A beta strand and a neighboring helix pose a mixed chemical problem for a binder. The strand offers backbone hydrogen bonds, while the side chains around it range from oily to charged, and a partner has to accommodate them all. Such is the site here, on a 2OG-Fe(II) oxygenase family protein from Bacteriovoracales. Every structure and outcome below is a computed prediction, and none comes from an assay.

Target sequence: MHIIKDQELLKNGHLVKTFPMGDEVILMIKKQDYLELDRWIQEKLQKDGALFNELYQYANFNSIEHIIAKREAQTDEEGIWHCDGSRNLAFTLSLNLNPNHIEGGELFFRKKGEEQYLTFTPPQLGTLIIFCTGMNGFEHRVGKVTKGERLTFAGWCSL

Starting minibinder, 83 residues: MERPRERYVYFRLTIGNLSDPDPPRRSINIYIKRKVTDQEDFEEAKEIAEEIAEELLEEFEEKSGEPFSVSIRFEIRSSIDFD

The two are predicted to dock like this:
């Protein structure tokens, strides 16, 4: 409870926001320069960085694990429901330049124990989804990409 | 000498029997972890992962006589600790 600082986030389990993506990021994506992408985002996640500040208003944390992950059609597989263990907050930042060309790859999101779920199709570049983990009673999974490719920066904030 | 933070790529190779009606339950997952500092390191690691995937696919099909698939996913992993 004291880890998450926002009542609407606790109630709904998620928030959707836009994070600024400049031309340099677009170029890195086009070049498939995933290491420079990770460095750029990690800079934004340093203390007092723009992405750090965005996340910190919703939760207290002292560490972030983060990944850049790519899912491609023909080689992808259906995800399972999971809750991210002991992490306090999760987020995804879309790196998709052409989301209209992606089929599958949805983020499915639900409260534990409920059959109903929300569906987020692969969103536009710069879409930031911040969401609760199993510590606050939520689960998620990513659907199989069946056309195109899904590129996502994902992370987890913990105490 | 050693920096406190290093970046890694993880290639996940998932090998499944195409004759299996529920391939996720009968797949084998292999992780290839490689340290990466630049794009050349990443491309080398990708090439190695692709070569291993092809060799495994050929071996599994030859030994079993059944059709298999292999999928490759990667993640660039890092972390930040705040004092």
């Amino acid at each position: 409870m004291h880890i998450i600082k926002d009542q609407e986030l606790l109630k709904n389990g998620h928030l959707v926001k836009t994070f600024p993506m400049g031309d340099e990021v677009i170029l890195m994506i086009k070049k498939q320069d995933y290491l420079e992408l990770d460095r750029w985002i990690q800079e934004k996640l340093q203390k007092d960085g723009a992405l750090f500040n965005e996340l910190y208003q919703y939760a207290n944390f002292n560490s972030i694990e983060h990944i850049i992950a790519k899912r491609e059609a023909q080689t992808d597989e259906e995800g399972i429901w999971h809750c991210d263990g002991s992490r306090n907050l999760a987020f995804t930042l879309s790196l998709n330049l052409n989301p209209n060309h992606i089929e599958g790859g949805e983020l499915f999101f639900r409260k534990k124990g409920e059959e109903q779920y929300l569906t987020f199709t692969p969103p536009q570049l710069g879409t930031l989804i911040i969401f609760c983990t199993g510590m606050n009673g939520f689960e998620h999974r990513v659907g199989k990409v069946t056309k195109g490719e899904r590129l996502t920066f994902a992370g987890w904030c913990s105490l | 000498m050693e920096r406190p933070r290093e970046r890694y790529v993880y290639f996940r190779l998932t090998i499944g029997n195409l004759s299996d009606p529920d391939p996720p339950r009968r797949s084998i997952n292999i992780y290839i972890k490689r340290k990466v500092t630049d794009q050349e390191d990443f491309e080398e690691a990708k090439e190695i992962a692709e070569e291993i995937a092809e060799e495994l696919l050929e071996e599994f099909e030859e030994k079993s006589g059944e059709p298999f698939s292999v999928s490759i996913r990667f993640e660039i992993r890092s972390s930040i600790d705040f004092d």

The binder's fourth strand pairs with the target's strand, from binder Ile76 opposite Ile68 to binder Phe82 opposite Asn62. Each design mutates the incumbent, the best sequence so far, and is compared with it.

## Design 1: positions 5, 42 and 73

With R5H, F42L and R73T, the binder is predicted to bind more weakly. On the fourth strand, Arg73 forms salt bridges with the target's Asp76 and Glu77, despite lying near its Arg71; threonine gives these up and only grazes target Lys70. Leu42, in the binder's first helix, still meets target Tyr34, and loop position 5 has no lasting contact either way. The lost bridges may contribute.

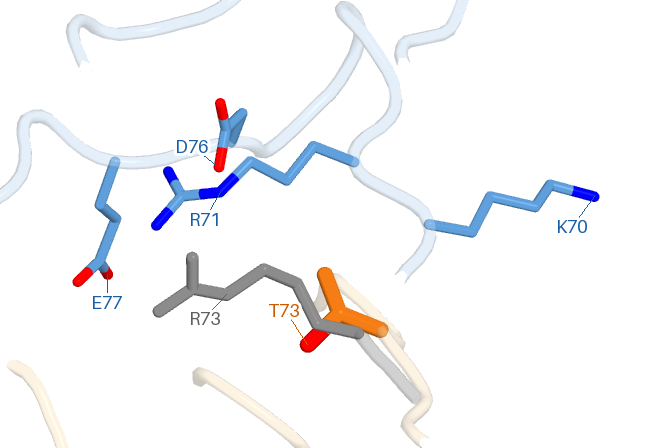
R73T near the target's Lys70, Arg71, Asp76 and Glu77, with the old side chain gray, the new one orange and target residues blue. Throughout, dashed lines are the polar contacts of just the one model drawn; a bond that most other predictions lack is treated as absent in the text.

## Design 2: positions 39, 73 and 78

Q39S, R73S and S78R bring a predicted loss. Ser73 also forfeits the salt bridges, while helix position 39 stays peripheral. Arg78 keeps the backbone pairing with target His66, but trades serine's hydrogen bond to target Asp38 for one to Gln42. A long arginine may suit this spot less well.

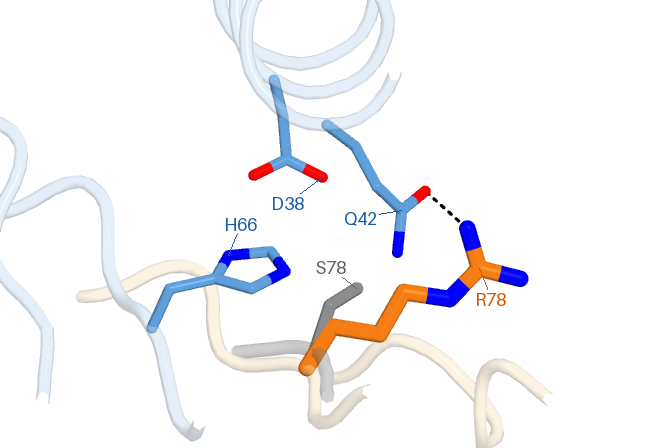
S78R with the target's Asp38, Gln42 and His66.

## Design 3: positions 7, 71 and 76

Predicted affinity is far lower after R7Y, S71P and I76L. No reliable complex emerges, so only the old contacts offer clues. Tyrosine cannot reproduce Arg7's salt bridge to target Asp38, and proline lacks the hydroxyl that Ser71 can offer target Thr75. Leucine also favors strands less than Ile76, which lies against the target's Leu35 and Ile68.

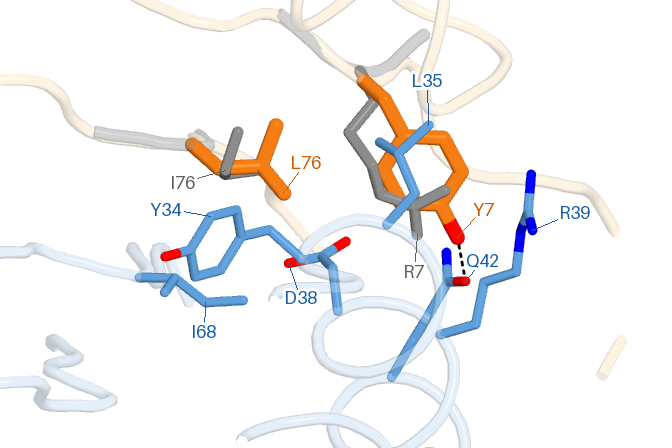
I76L and R7Y with the target's Tyr34, Leu35, Asp38, Arg39, Gln42 and Ile68.

## Design 4: positions 38, 42 and 77

Together, D38Y, F42Y and R77F are predicted to be harmful. Phe77 retains arginine's contact with target Ile67 and adds Glu65, while loop position 38 remains marginal. Tyr42 loses most of phenylalanine's contact with target Tyr34, perhaps because its hydroxyl is awkward to fit there.

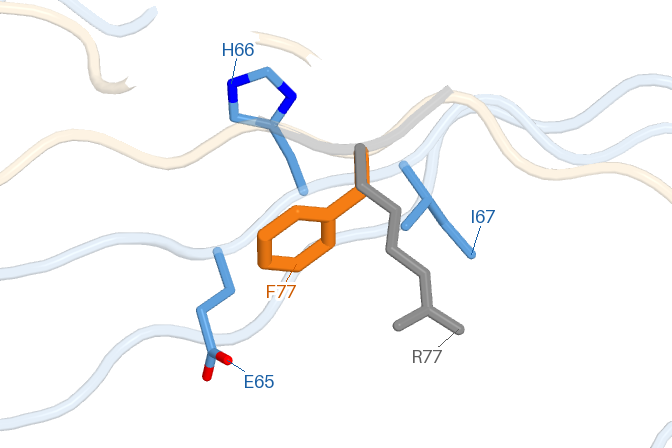
R77F with the target's Glu65, His66 and Ile67.

## Design 5: positions 73, 79 and 80

R73E, S79G and I80L yield a predicted gain, and this design becomes the incumbent. Glu73 abandons the acidic partners and forms a salt bridge with target Arg71, turning a likely repulsion into an attraction. Gly79 gains a backbone hydrogen bond to target Gln42. Leu80 keeps the pairing with target Ile64 and the contacts with Gln42 and Leu45, exchanging His66 for Gln46. Any of the three could help.

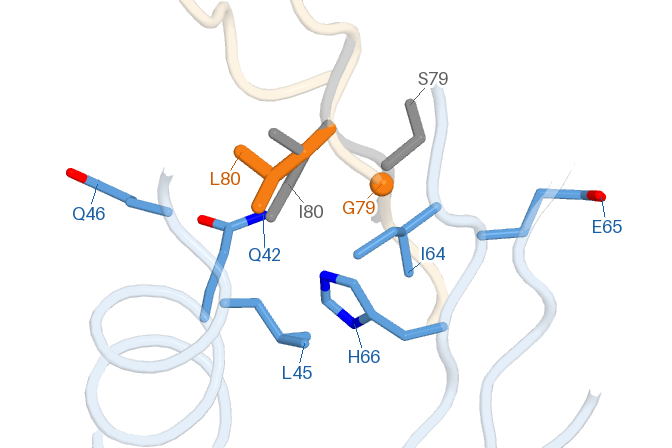
I80L and S79G with the target's Gln42, Leu45, Gln46, Ile64, Glu65 and His66.

## Design 6: positions 36, 42 and 81

The combination of V36I, F42H and D81Y lowers predicted affinity. Phe42 rests against the target's Tyr34 and Leu35, whereas the more polar histidine holds neither. Loop residue Ile36 has less contact with Leu35 than valine does. Tyr81 settles against target Ser63, apparently too little to offset the loosened hydrophobic patch.

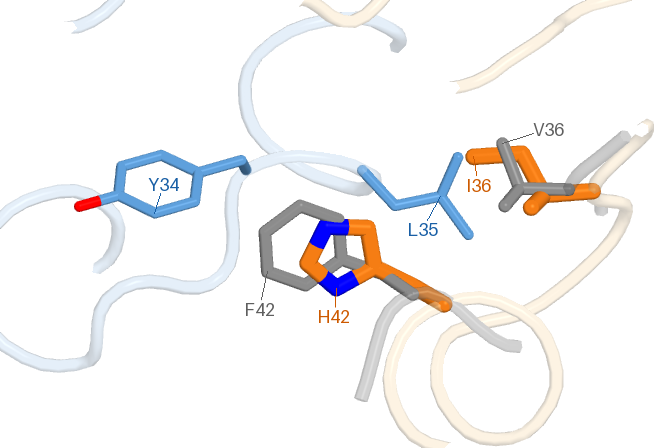
F42H and V36I with the target's Tyr34 and Leu35.

## Design 7: positions 23, 38 and 82

P23Y, D38W and F82M are predicted to be harmless, leaving the incumbent in place. Both loop positions have little or no contact before or after. Met82 reaches fewer neighbors than phenylalanine but retains the target's Phe52, Ile64 and the backbone bond to Asn62. A flexible hydrophobic side chain seems adequate here.

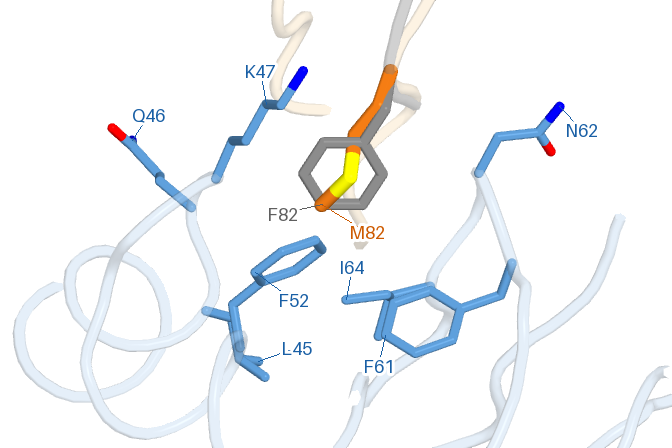
F82M with the target's Leu45, Gln46, Lys47, Phe52, Phe61, Asn62 and Ile64.

## Design 8: positions 4, 73 and 82

A binder carrying P4L, E73D and F82W is predicted to bind more tightly and takes over as incumbent. Trp82 lies against the target's Phe52, Phe61 and Ile64, still paired with Asn62, though it drops some of phenylalanine's polar neighbors. Its broad ring may suit this aromatic patch. Asp73 stays against target Arg71 without the salt bridge and hydrogen-bonds to Gln74, while Leu4, on the first strand, only brushes the target. The contacts do not single out a cause.

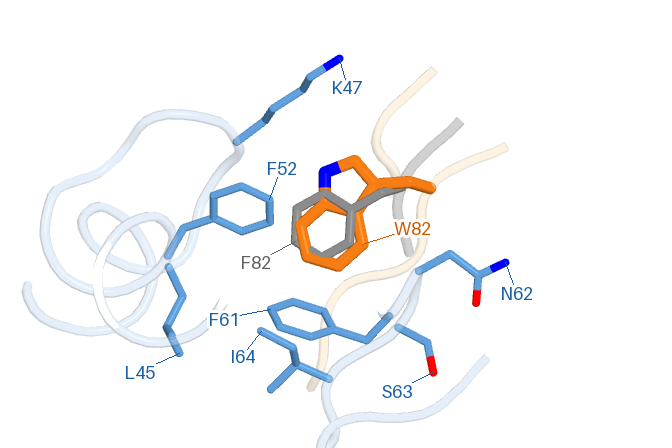
F82W with the target's Leu45, Lys47, Phe52, Phe61, Asn62, Ser63 and Ile64.

## Design 9: positions 5, 37 and 80

R5Y, T37V and L80S result in a predicted loss. Tyr5 remains marginal, and loop residue Val37 preserves the backbone bond to target Arg39. Ser80 still pairs with target Ile64 but loses leucine's packing against Gln42, Leu45 and Gln46, suggesting that this position needs nonpolar bulk as well as a backbone bond.

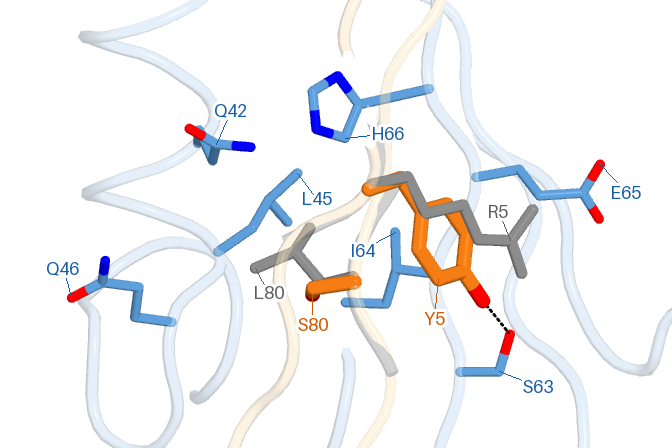
L80S and R5Y with the target's Gln42, Leu45, Gln46 and Ser63 through His66.

## Design 10: positions 42, 74 and 75

F42N, F74W and E75D cause a large predicted loss, and the binder cannot be placed with confidence. In the incumbent, Phe42 and Phe74 both touch target Tyr34, and Glu75 forms a salt bridge with target Arg71. Asparagine removes a hydrophobic ring, tryptophan may crowd the site, and aspartate may be too short for the bridge.

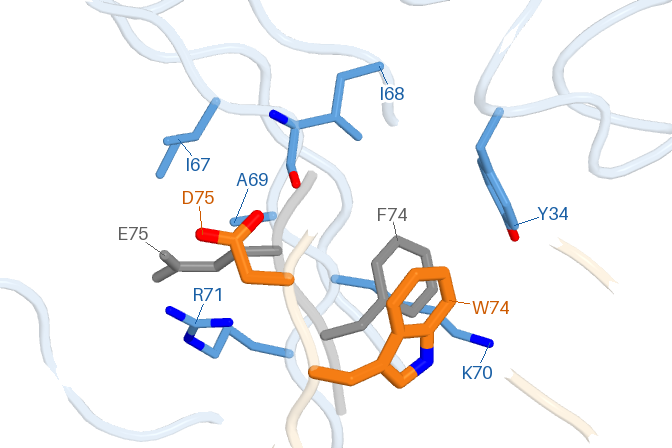
F74W and E75D, laid onto the incumbent's pose, with the target's Tyr34 and Ile67 through Arg71.

## Design 11: positions 12, 36 and 79

With R12E, V36I and G79D, predicted affinity is lower. Replacing Arg12 on the second strand removes a like charge near target Arg71, but glutamate finds no stable partner. Ile36 keeps touching target Leu35, while Asp79 loses glycine's backbone bond to target Gln42. The whole binder shifts, making a local cause hard to assign.

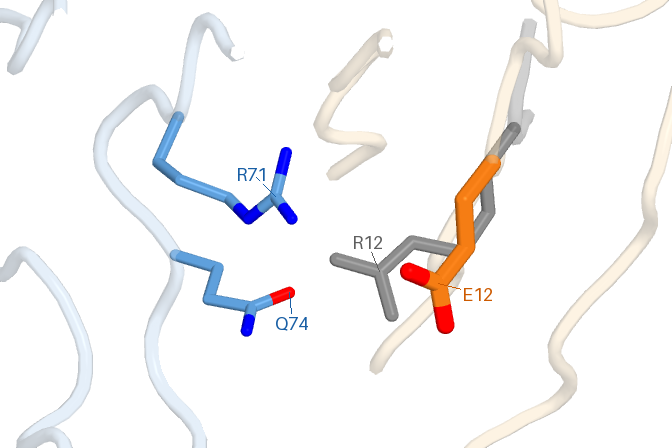
R12E with the target's Arg71 and Gln74.

## Design 12: positions 25, 38 and 39

R25E, D38T and Q39S leave predicted affinity about unchanged, so the incumbent stays. Loop positions 25 and 38 make little or no contact. Gln39 hydrogen-bonds to the backbone of the target's Gln32, Tyr34 and Leu35, whereas serine bonds to Asp33. The glutamine's network looks dispensable, though new contacts elsewhere may compensate.

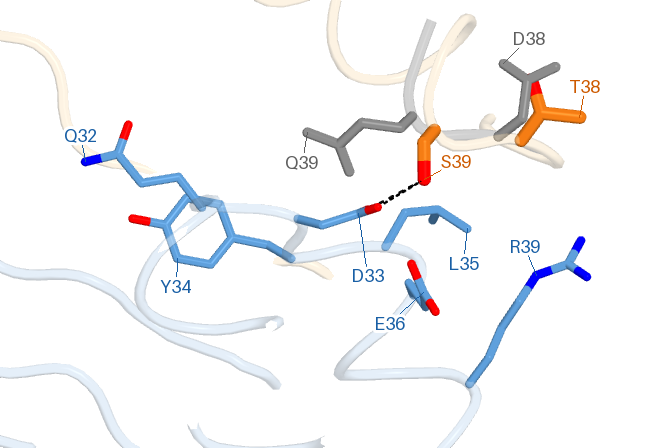
Q39S and D38T with the target's Gln32 through Glu36 and Arg39.

## Design 13: positions 38, 46 and 76

After D38N, K46N and I76Y, the binder is predicted to bind much more weakly. Positions 38 and 46 have only glancing contacts to lose. Tyr76 keeps the pairing with target Ile68 and the contact with Tyr34, even adding Leu35, so its contacts do not explain the drop. Binder Gln39 loses contacts nearby, hinting that the larger ring displaces the binder's helix.

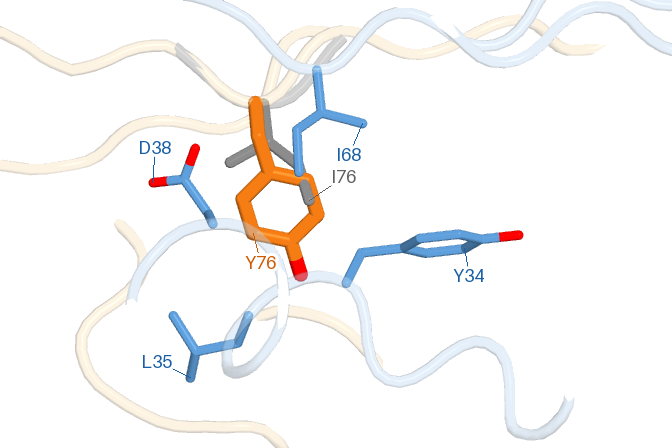
I76Y with the target's Tyr34, Leu35, Asp38 and Ile68.

## Design 14: positions 74, 77 and 81

F74D, R77H and D81E are predicted to be very harmful. His77 still touches target Ile67, and Glu81 gains contact with target Ser63. Asp74, however, loses phenylalanine's packing against the target's Tyr34 and Lys70, along with backbone bonds to Lys70 and Arg71. Replacing this ring with a small acid, a poor strand former, is the likeliest cause.

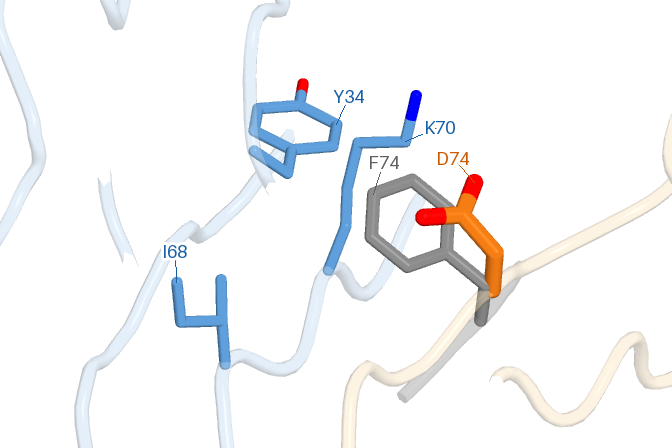
F74D with the target's Tyr34, Ile68 and Lys70.

## Design 15: positions 73, 75 and 81

D73L, E75K and D81K give lower predicted affinity. Leu73 loses aspartate's contact with target Arg71 and its hydrogen bond to Gln74. Lys75 still touches the target's Ile67 and Ala69 but cannot form glutamate's salt bridge with Arg71, and Lys81 rests against target Ser63. Removing both acids beside the arginine plausibly accounts for the loss.

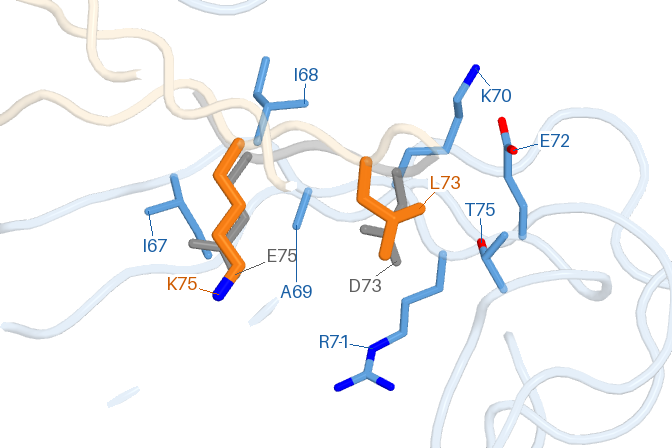
E75K and D73L with the target's Ile67 through Glu72 and Thr75.

## The overall best

Design 8 is the best of the run, with a confidently modelled interface and predicted affinity far above the start. It carries P4L, R73D, S79G, I80L and F82W.

Final sequence: MERLRERYVYFRLTIGNLSDPDPPRRSINIYIKRKVTDQEDFEEAKEIAEEIAEELLEEFEEKSGEPFSVSIDFEIRSGLDWD

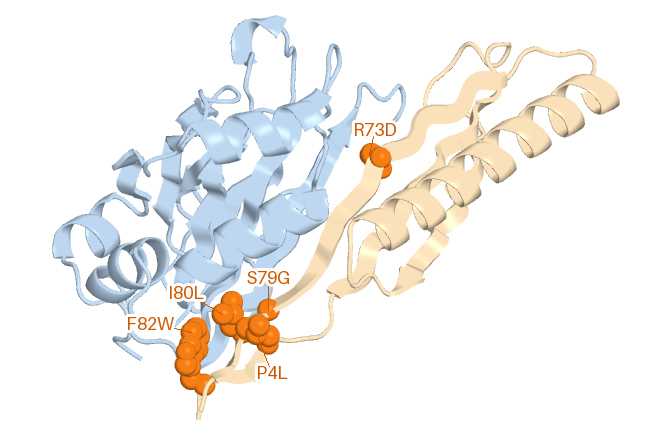
The final complex, with the target pale blue, the binder pale orange and side chains that differ from the start as orange spheres.

## What this target wants

Because mutations came in groups, preferences at single positions are inferences. The predictions favor a binder strand paired along the target from Asn62 to Lys70, with hydrophobic side chains at alternating positions: Phe74 and Ile76 against target Tyr34, Leu80 against Leu45, and Trp82 against Phe52, Phe61 and Ile64. Methionine at 82 appears tolerable in place of phenylalanine. Binder Phe42 and Val36 cover the target's Tyr34 and Leu35.

Around that core, the models favor acids at binder positions 73 and 75 near target Arg71, small Ser78 and Gly79 beside target Gln42, and Arg7 bridging to target Asp38. Binder position 38 seems permissive.

The predictions argue against a small polar residue at binder position 80, a positive charge at 75, and replacing Phe42. Above all, they favor keeping Phe74 and Ile76: every design that alters either shows a large predicted loss, even when the replacement is chemically similar.